# Editing a nanobody against DndE

The starting design is a 118-residue nanobody that sits against helices and loops of DndE, a DNA sulfur modification protein from Campylobacterota. All structures here are modeled, so every effect on binding is a prediction rather than a measurement.

Target sequence: MIRTTQDIENYIYPLSKMLNLENEPKWVILRFMINISLSLEQPYEEEKIESFDGKEYRLEQITGEGKGSEDFTKLFWDMIEVFDDKTITSKRQLEENLQKHIIRGYLILKTSLKHDSNIFEFLGQDF

Starting nanobody: EVQLLESGGGEVQPGGSLRLSCAASGFTFSSYYMHWYRQAPGKQREWVSTITTLGSTFYAESVKGRFTISRDNAKNTLYLQMSSLRAEDTAVYYCARSNPVAMMPSVWGQGTLVTVKP

Predicted complex (target, then binder):
């Protein structure tokens, strides 16, 4: 299971509105946070992780395992190994690392975006 | 108009090689992740390879060591060099782009057929 904080959960709906994705499942927004973090192509630094007082999500919801062209499981796995200079040997380790990238992606978004910013112009038109 | 146009498909013997090209137009090519996907008859479309905006490359396990993705940003062209081809590589190959943050491909080419004769 991939776990969130309450702060992240409170941010999902506002972010979904900014992205015009409020009709999508919450894990689509979490995947967006992971992708923000991975797009740095820089090592994840170990951070103090607060209480995981939010919600739990299945790994396959986040990665799209078994969903064909929407299956990012191998890509996420390999990107984490390359960018974070890690060896991942289990789904549990993949979950733990994706959970960290959700947190980093959230922090990047929270500090970089204004409430009324034009997110689509910032990130391009591919949503 | 954003367009992706694949070429280089054809028939090849097992163990042979092919080079696929994807000509991109209508967008800033260097700002996007580029991908190869493939779809065999009766199968779901599957991911093959990705190249990032910074040139990092990633491969599905089934093609690692045999396929090489590359890009030429000056020519707005994506490539897939395929070698040691096998019957199970027979598929329509699709070029796709994605925003790095979305990761999900949003623009697809029409596909080019690769047939590896048994």
């Amino acid at each position: 299971m991939i776990r969130t904080t309450q702060d992240i959960e409170n941010y999902i709906y506002p972010l979904s509105k900014m992205l015009n994705l409020e009709n999508e499942p919450k894990w689509v927004i979490l995947r967006f946070m992971i992708n923000i973090s991975l797009s740095l192509e820089q090592p994840y630094e170990e951070e103090k992780i607060e209480s995981f007082d939010g919600k739990e999500y299945r790994l396959e919801q986040i990665t799209g395992e078994g969903k064909g062209s929407e299956d990012f499981t191998k890509l996420f796995w390999d990107m984490i190994e390359v960018f974070d200079d890690k060896t991942i040997t289990s789904k549990r380790q993949l979950e733990e690392n994706l959970q960290k990238h959700i947190i980093r992606g959230y922090l990047i978004l929270k500090t970089s975006l204004k409430h009324d910013s034009n997110i689509f112009e910032f990130l391009g038109q591919d949503f | 108009e954003v367009q992706l146009l694949e070429s280089g498909g054809g028939e090849v013997q097992p163990g042979g090689s092919l080079r696929l090209s994807c000509a991109a137009s209508g967008f800033t090519f260097s700002s996007y992740y580029m991908h190869w996907y493939r779809q065999a008859p009766g199968k779901q479309r599957e991911w093959v390879s990705t190249i990032t905006t910074l040139g990092s490359t990633f491969y599905a396990e089934s093609v690692k060591g045999r396929f090489t993705i590359s890009r030429d940003n000056a020519k707005n062209t994506l490539y897939l060099q395929m070698s040691s081809l096998r019957a199970e590589d027979t598929a329509v190959y699709y070029c796709a782009r994605s925003n790095p943050v979305a990761m999900m491909p949003s623009v697809w080419g029409q596909g080019t057929l690769v047939t590896v004769k048994p």

Numbering runs sequentially along each chain, not by an antibody scheme. In the binder's CDR2 loop, F58 lies across target L75, D78, M79, V82 and F83, while T52 hydrogen-bonds to target E41. In CDR3, V101 meets target F32, I36 and L123, and several polar side chains engage target D126. Each round edits the template, the best design so far.

## Round 1: T to P at position 53, M to F at position 104

Q: What do a rigid proline and a new aromatic ring do?

A: Predicted binding is weaker. In the template, binder T53 only grazes target E41, and binder M104 rests on target E70 and F72. The variant has no reliable pose, so its contacts cannot show which edit is responsible. Neither is kept.

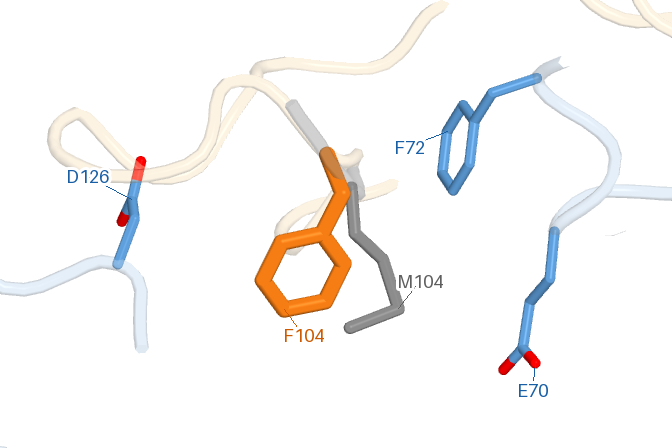
M to F at position 104, overlaid on the template pose near target E70 and F72, with the old side chain gray, the new one orange and target residues blue. Dashes in these pictures mark polar contacts in a single prediction; the text follows the consensus of the predictions, so the two can differ.

## Round 2: L to R at position 54, S to L at position 56

Q: How does CDR2 take added charge and bulk?

A: The pair is computed to be unfavorable and is dropped. Binder L54 and S56 originally touch target E41 and F83, respectively. Arginine near glutamate and leucine near phenylalanine look complementary, but no dependable pose emerges, and the loss is unexplained.

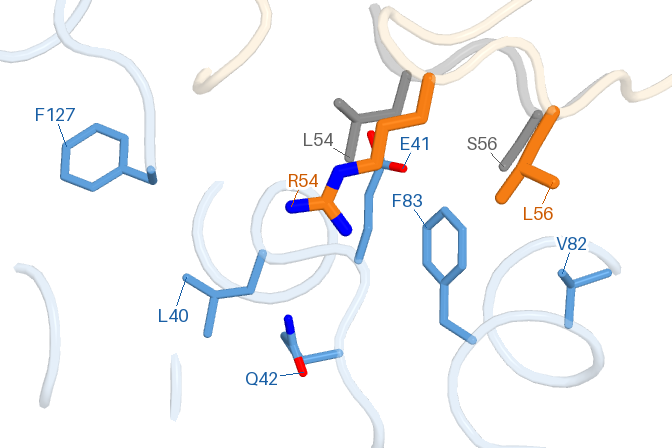
L to R at position 54 and S to L at position 56, near target E41 and F83.

## Round 3: Y to V at position 33, F to R at position 58

Q: What follows from replacing two aromatic rings?

A: The edits are predicted to be harmful, and the template stands. Binder Y33 and F58 both cover target M79, whereas the variant cannot be placed with confidence. A short valine and a charged arginine probably cover this largely nonpolar surface less well.

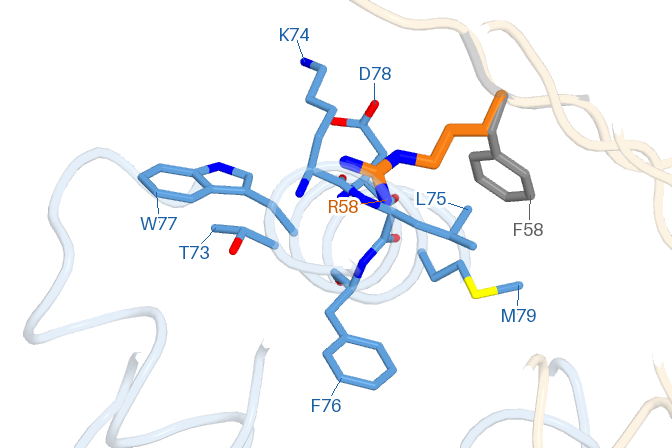
F to R at position 58, overlaid on the template pose beside target L75, D78 and M79.

## Round 4: S to K at position 56, F to N at position 58

Q: Does a more polar CDR2 suit the target?

A: Predicted binding weakens, so both edits are discarded. Binder S56 and F58 share target F83 in the template. The new contacts are uncertain, but burying lysine and asparagine there would plausibly cost favorable interactions with water.

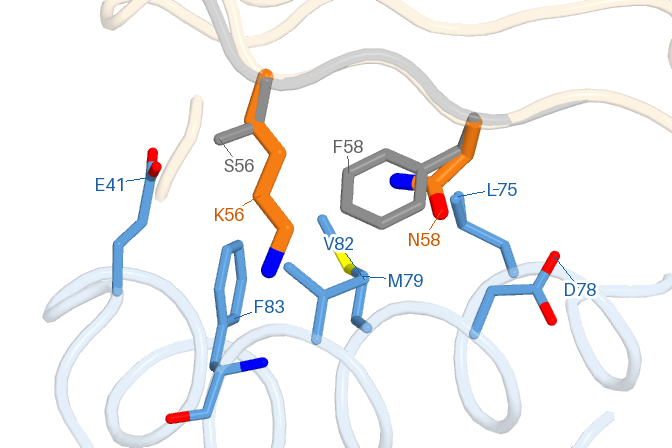
S to K at position 56 and F to N at position 58, overlaid on the template pose near target V82 and F83.

## Round 5: F to Y at position 58, P to K at position 100

Q: How do an extra hydroxyl and a flexible lysine fare?

A: They are computed to be unfavorable and are not kept. Binder F58 fits against the target helix, while binder P100 just brushes target N35 and S39. The hydroxyl may be hard to bury, or CDR3 may loosen without proline; no trustworthy pose settles the matter.

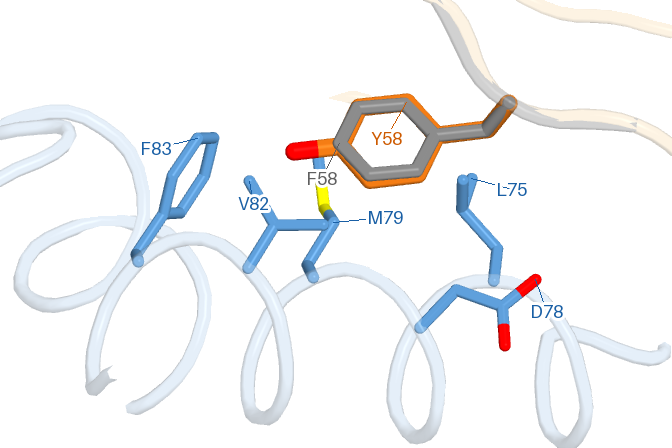
F to Y at position 58, overlaid on the template pose near target L75, M79 and F83.

## Round 6: T to L at position 50, T to Y at position 52

Q: What happens when two threonines give way to larger residues?

A: Predicted binding is about the same, and the template stays. Binder L50 meets target L75 more fully than threonine does. Binder Y52 trades the hydrogen bond to target E41 for packing against S39, E41, M79 and F83.

The pose shifts: binder T53 and the L54 backbone gain hydrogen bonds to target E41, while binder Y33, Y37 and W47 each lose a contact. The gains and losses appear to cancel.

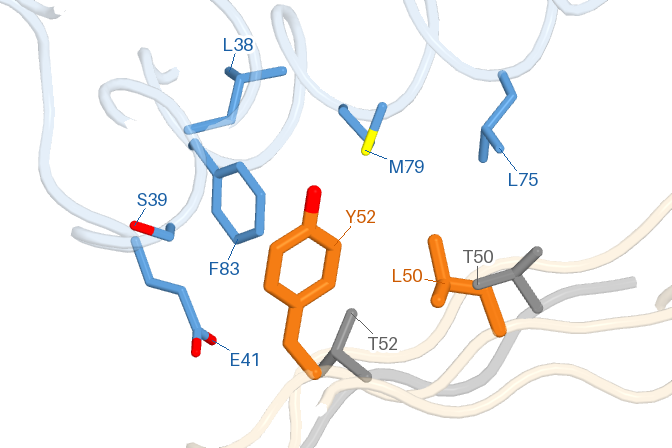
T to L at position 50 and T to Y at position 52, near target E41, L75 and M79.

## Round 7: Y to R at position 32, L to N at position 54, V to S at position 101

Q: What comes of polar edits in all three CDRs?

A: The set is predicted to be harmful and is dropped. In the template, binder Y32 touches target D126, binder L54 touches target E41, and binder V101 occupies a hydrophobic patch. Serine likely suits that patch poorly, though three edits and an uncertain pose leave the cause open.

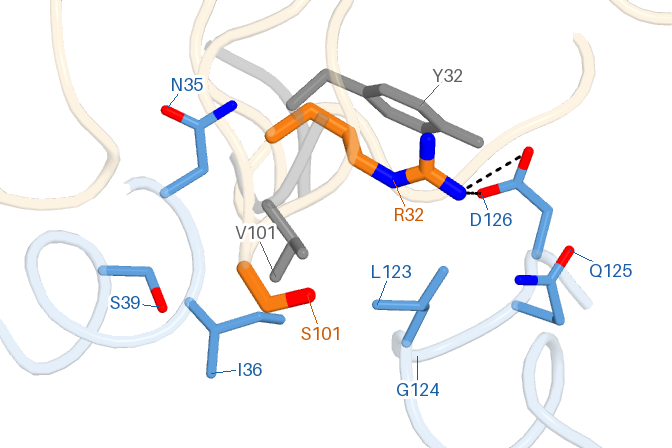
Y to R at position 32 and V to S at position 101, near target I36, L123 and D126.

## Round 8: P to E at position 100, A to S at position 102

Q: How does CDR3 respond to an acid and a hydroxyl?

A: Weaker binding is predicted, leaving the template unchanged. Binder P100 makes little contact, while binder A102 touches target F127 and bonds through its backbone to target N35. The new contacts are unresolved. Glutamate might repel target D126, or serine might sit poorly against the aromatic ring.

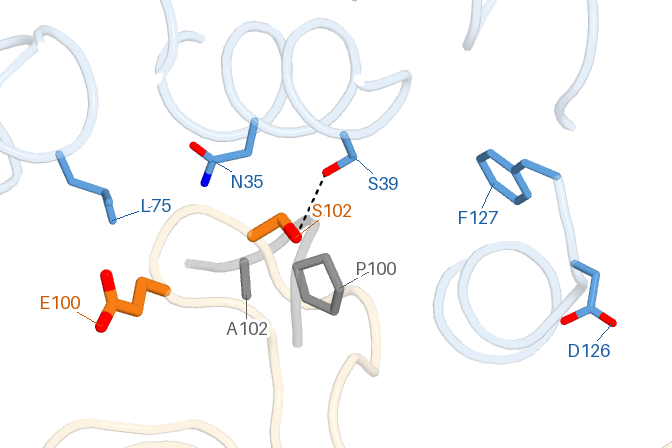
P to E at position 100 and A to S at position 102, near target N35, D126 and F127.

## Round 9: L to Y at position 54, F to A at position 58

Q: What if CDR2 gains one ring and gives up another?

A: The exchange is computed to be unfavorable and is set aside. Binder L54 touches only target E41, whereas binder F58 spans five target residues. No convincing pose results, and alanine is probably too small to cover that surface.

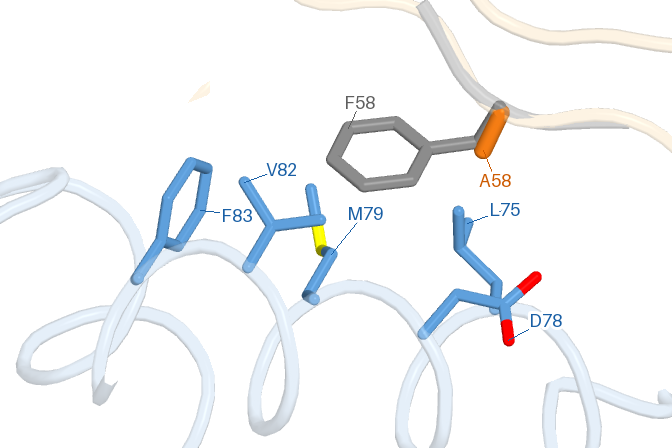
F to A at position 58, overlaid on the template pose beside target L75, M79 and V82.

## Round 10: L to Y at position 54, S to F at position 56, N to S at position 99

Q: How do two added rings combine with a smaller CDR3 residue?

A: Predicted binding is stronger, and this variant becomes the template. Binder F56 reaches target E41 and V82 as well as F83. The binder's Y54 backbone and T53 gain hydrogen bonds to target E41.

Binder S99 gives up asparagine's hydrogen bonds to target L123 and D126, and binder Y32 also leaves D126. The CDR2 gains may outweigh these losses, but no single edit can be credited.

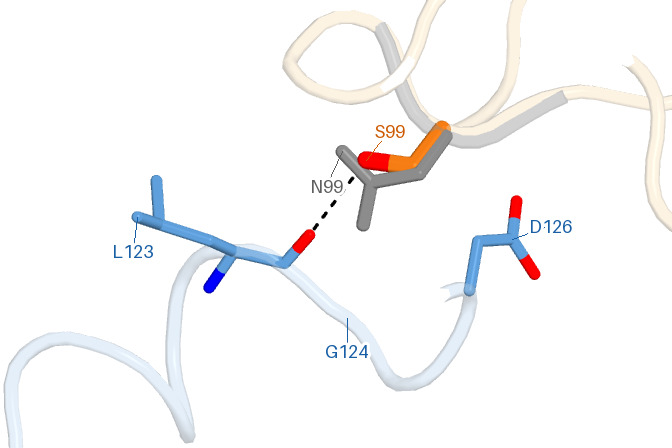
N to S at position 99, near target L123, G124 and D126.

## Round 11: Y to I at position 33, F to I at position 58

Q: Can branched hydrophobic residues stand in for aromatic ones?

A: Predicted binding is far weaker, so neither edit stays. Binder Y33 and F58 both lie on target M79, and the isoleucine variant has no reliable placement. Hydrophobicity alone seems insufficient; the reach and flat shape of a ring may matter.

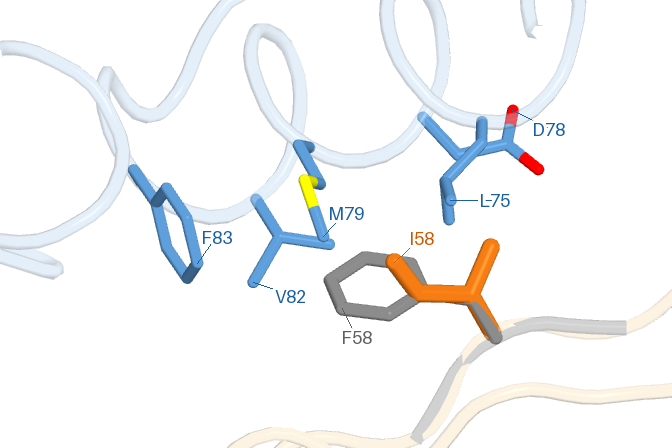
F to I at position 58, overlaid on the template pose near target L75, M79 and F83.

## Round 12: Y to L at position 54, V to I at position 101

Q: What do a restored leucine and one extra carbon in CDR3 do?

A: The pair is predicted to be helpful and is carried forward. Binder L54 still touches target E41, though without the backbone hydrogen bond. Binder I101 keeps valine's contacts with target F32, I36, L123 and F127, and its backbone bond to N35. Isoleucine may fill the patch better, but the contacts alone do not explain the gain.

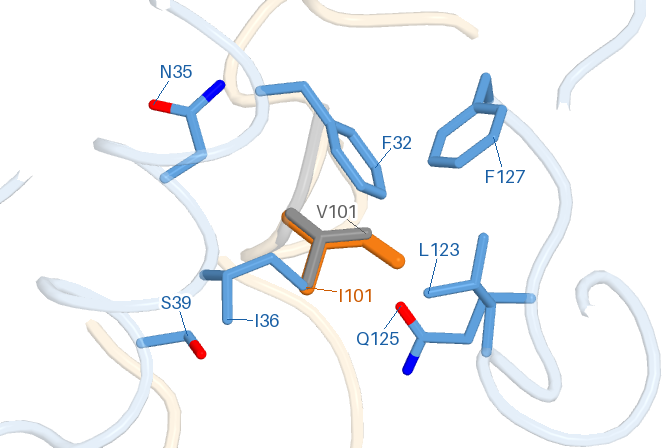
V to I at position 101, among target F32, I36, L123 and F127.

## Round 13: L to K at position 54, M to F at position 104

Q: How does a CDR2 lysine fare alongside a CDR3 phenylalanine?

A: The edits are predicted to be harmless but offer no clear gain, so the template remains. Binder K54 adds hydrogen bonds with target L40 and E41, and binder Y33 also reaches E41. Binder F104 touches target E70 and F72, just as methionine does. This tolerance points toward proline as the problem in round 1, although the templates differ.

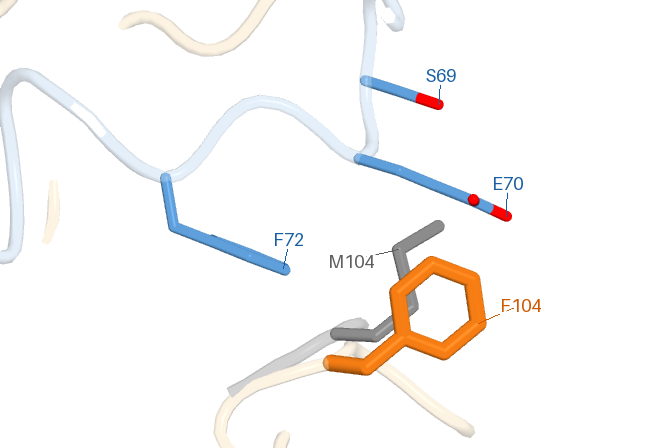
M to F at position 104, beside target S69, E70 and F72.

## Round 14: F to A at position 56, A to V at position 102

Q: What results from moving bulk from CDR2 to CDR3?

A: The change is computed to be favorable, and both edits enter the template. Binder V102 keeps the backbone bond to target N35 and adds packing on F127. Binder A56 retains only target F83, and binder T53 loses its bond to target E41. Valine's nonpolar contact may drive the gain, though it is not tested alone. A ring at position 56 appears dispensable.

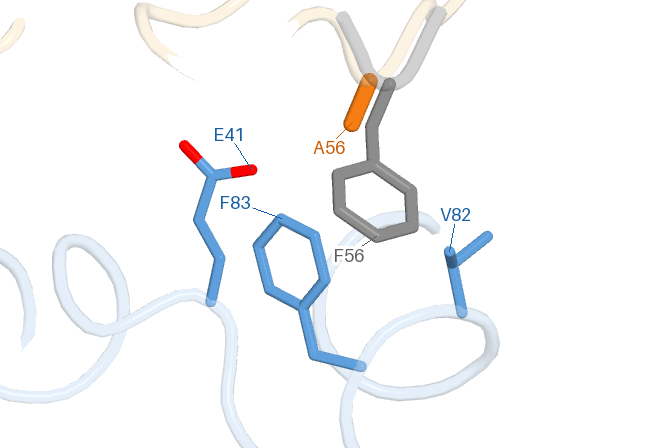
F to A at position 56, near target E41, V82 and F83.

## Round 15: L to D at position 54, F to K at position 58

Q: What do opposite charges in CDR2 do?

A: They are predicted to be very harmful and are discarded. Binder L54 lies against target E41, which aspartate could repel. Lysine replaces binder F58 on a mostly nonpolar surface, and nearby target D78 apparently does not compensate. Without a credible pose, both explanations are tentative.

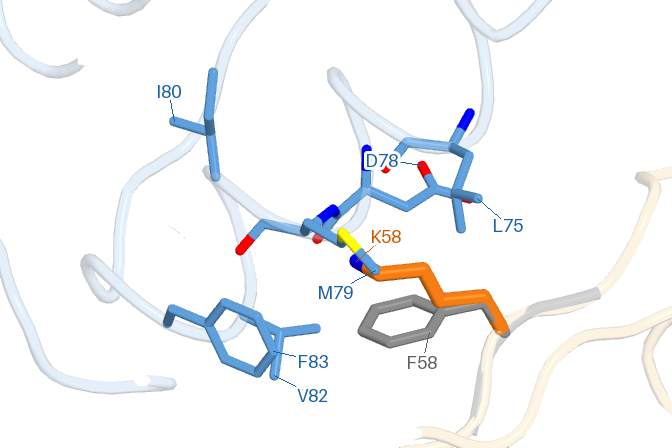
F to K at position 58, overlaid on the template pose near target D78, M79 and F83.

## Round 16: F to Y at position 58, M to Q at position 104

Q: How do more polar residues of similar size compare?

A: Much weaker binding is predicted, and the template holds. Binder F58 covers the helix around target M79, and binder M104 leans on target E70 and F72. The variant's contacts cannot be assigned. Tyrosine also features in the round 5 loss, which casts suspicion on its hydroxyl, but glutamine may contribute.

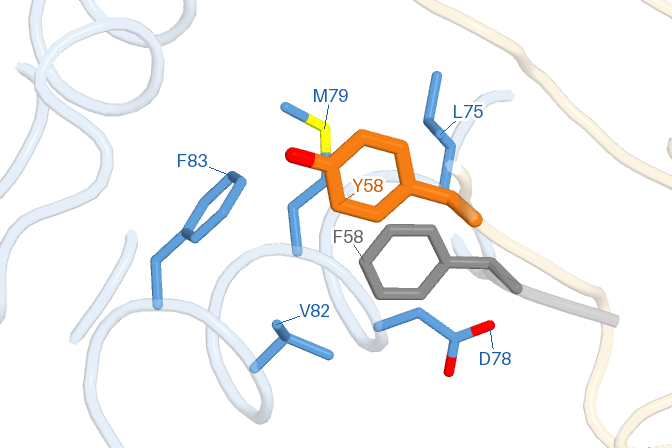
F to Y at position 58, beside target L75, D78 and M79.

## Round 17: P to G at position 100, I to V at position 101

Q: What follows from trimming two neighboring CDR3 residues?

A: The pair is computed to be strongly unfavorable and is not kept. In the template, binder P100 touches target Q125, and binder I101 meets target I36, L123 and F127. The variant has no dependable pose. Earlier templates accommodate valine, so glycine's flexibility is the likelier cause.

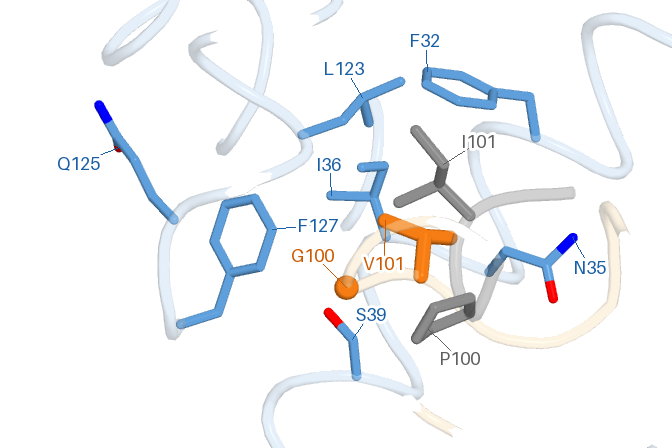
P to G at position 100 and I to V at position 101, near target I36, L123 and Q125.

## The resulting design

The round 14 variant is the best overall, with far stronger predicted binding than the start. It carries S to A at position 56, N to S at position 99, V to I at position 101 and A to V at position 102.

Final nanobody: EVQLLESGGGEVQPGGSLRLSCAASGFTFSSYYMHWYRQAPGKQREWVSTITTLGATFYAESVKGRFTISRDNAKNTLYLQMSSLRAEDTAVYYCARSSPIVMMPSVWGQGTLVTVKP

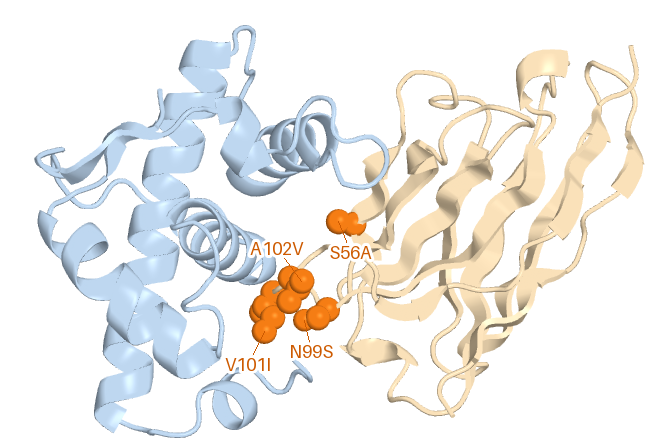
The final complex, with the target pale blue, the binder pale orange and side chains that differ from the start as orange spheres.

## What DndE wants from a binder

The predictions favor nonpolar coverage of two patches. Binder F58, supported by Y33 and M103, covers the helix running from target L75 to F83. Binder I101 and V102 place branched hydrophobic side chains against the patch formed by target I36, L123 and F127, while their backbones bond to target N35. Around these patches, binder T52 hydrogen-bonds to target E41, and binder E61 forms a salt bridge with target K74.

Other binder positions allow more choice: in suitable combinations, 54 accepts leucine, tyrosine or lysine, 56 alanine or phenylalanine, and 104 methionine or phenylalanine.

The predictions favor keeping binder F58 and P100, since every variant replacing either fares worse, though always alongside other edits. They also argue against polar side chains at binder positions 101 and 102, and against an acid facing target E41.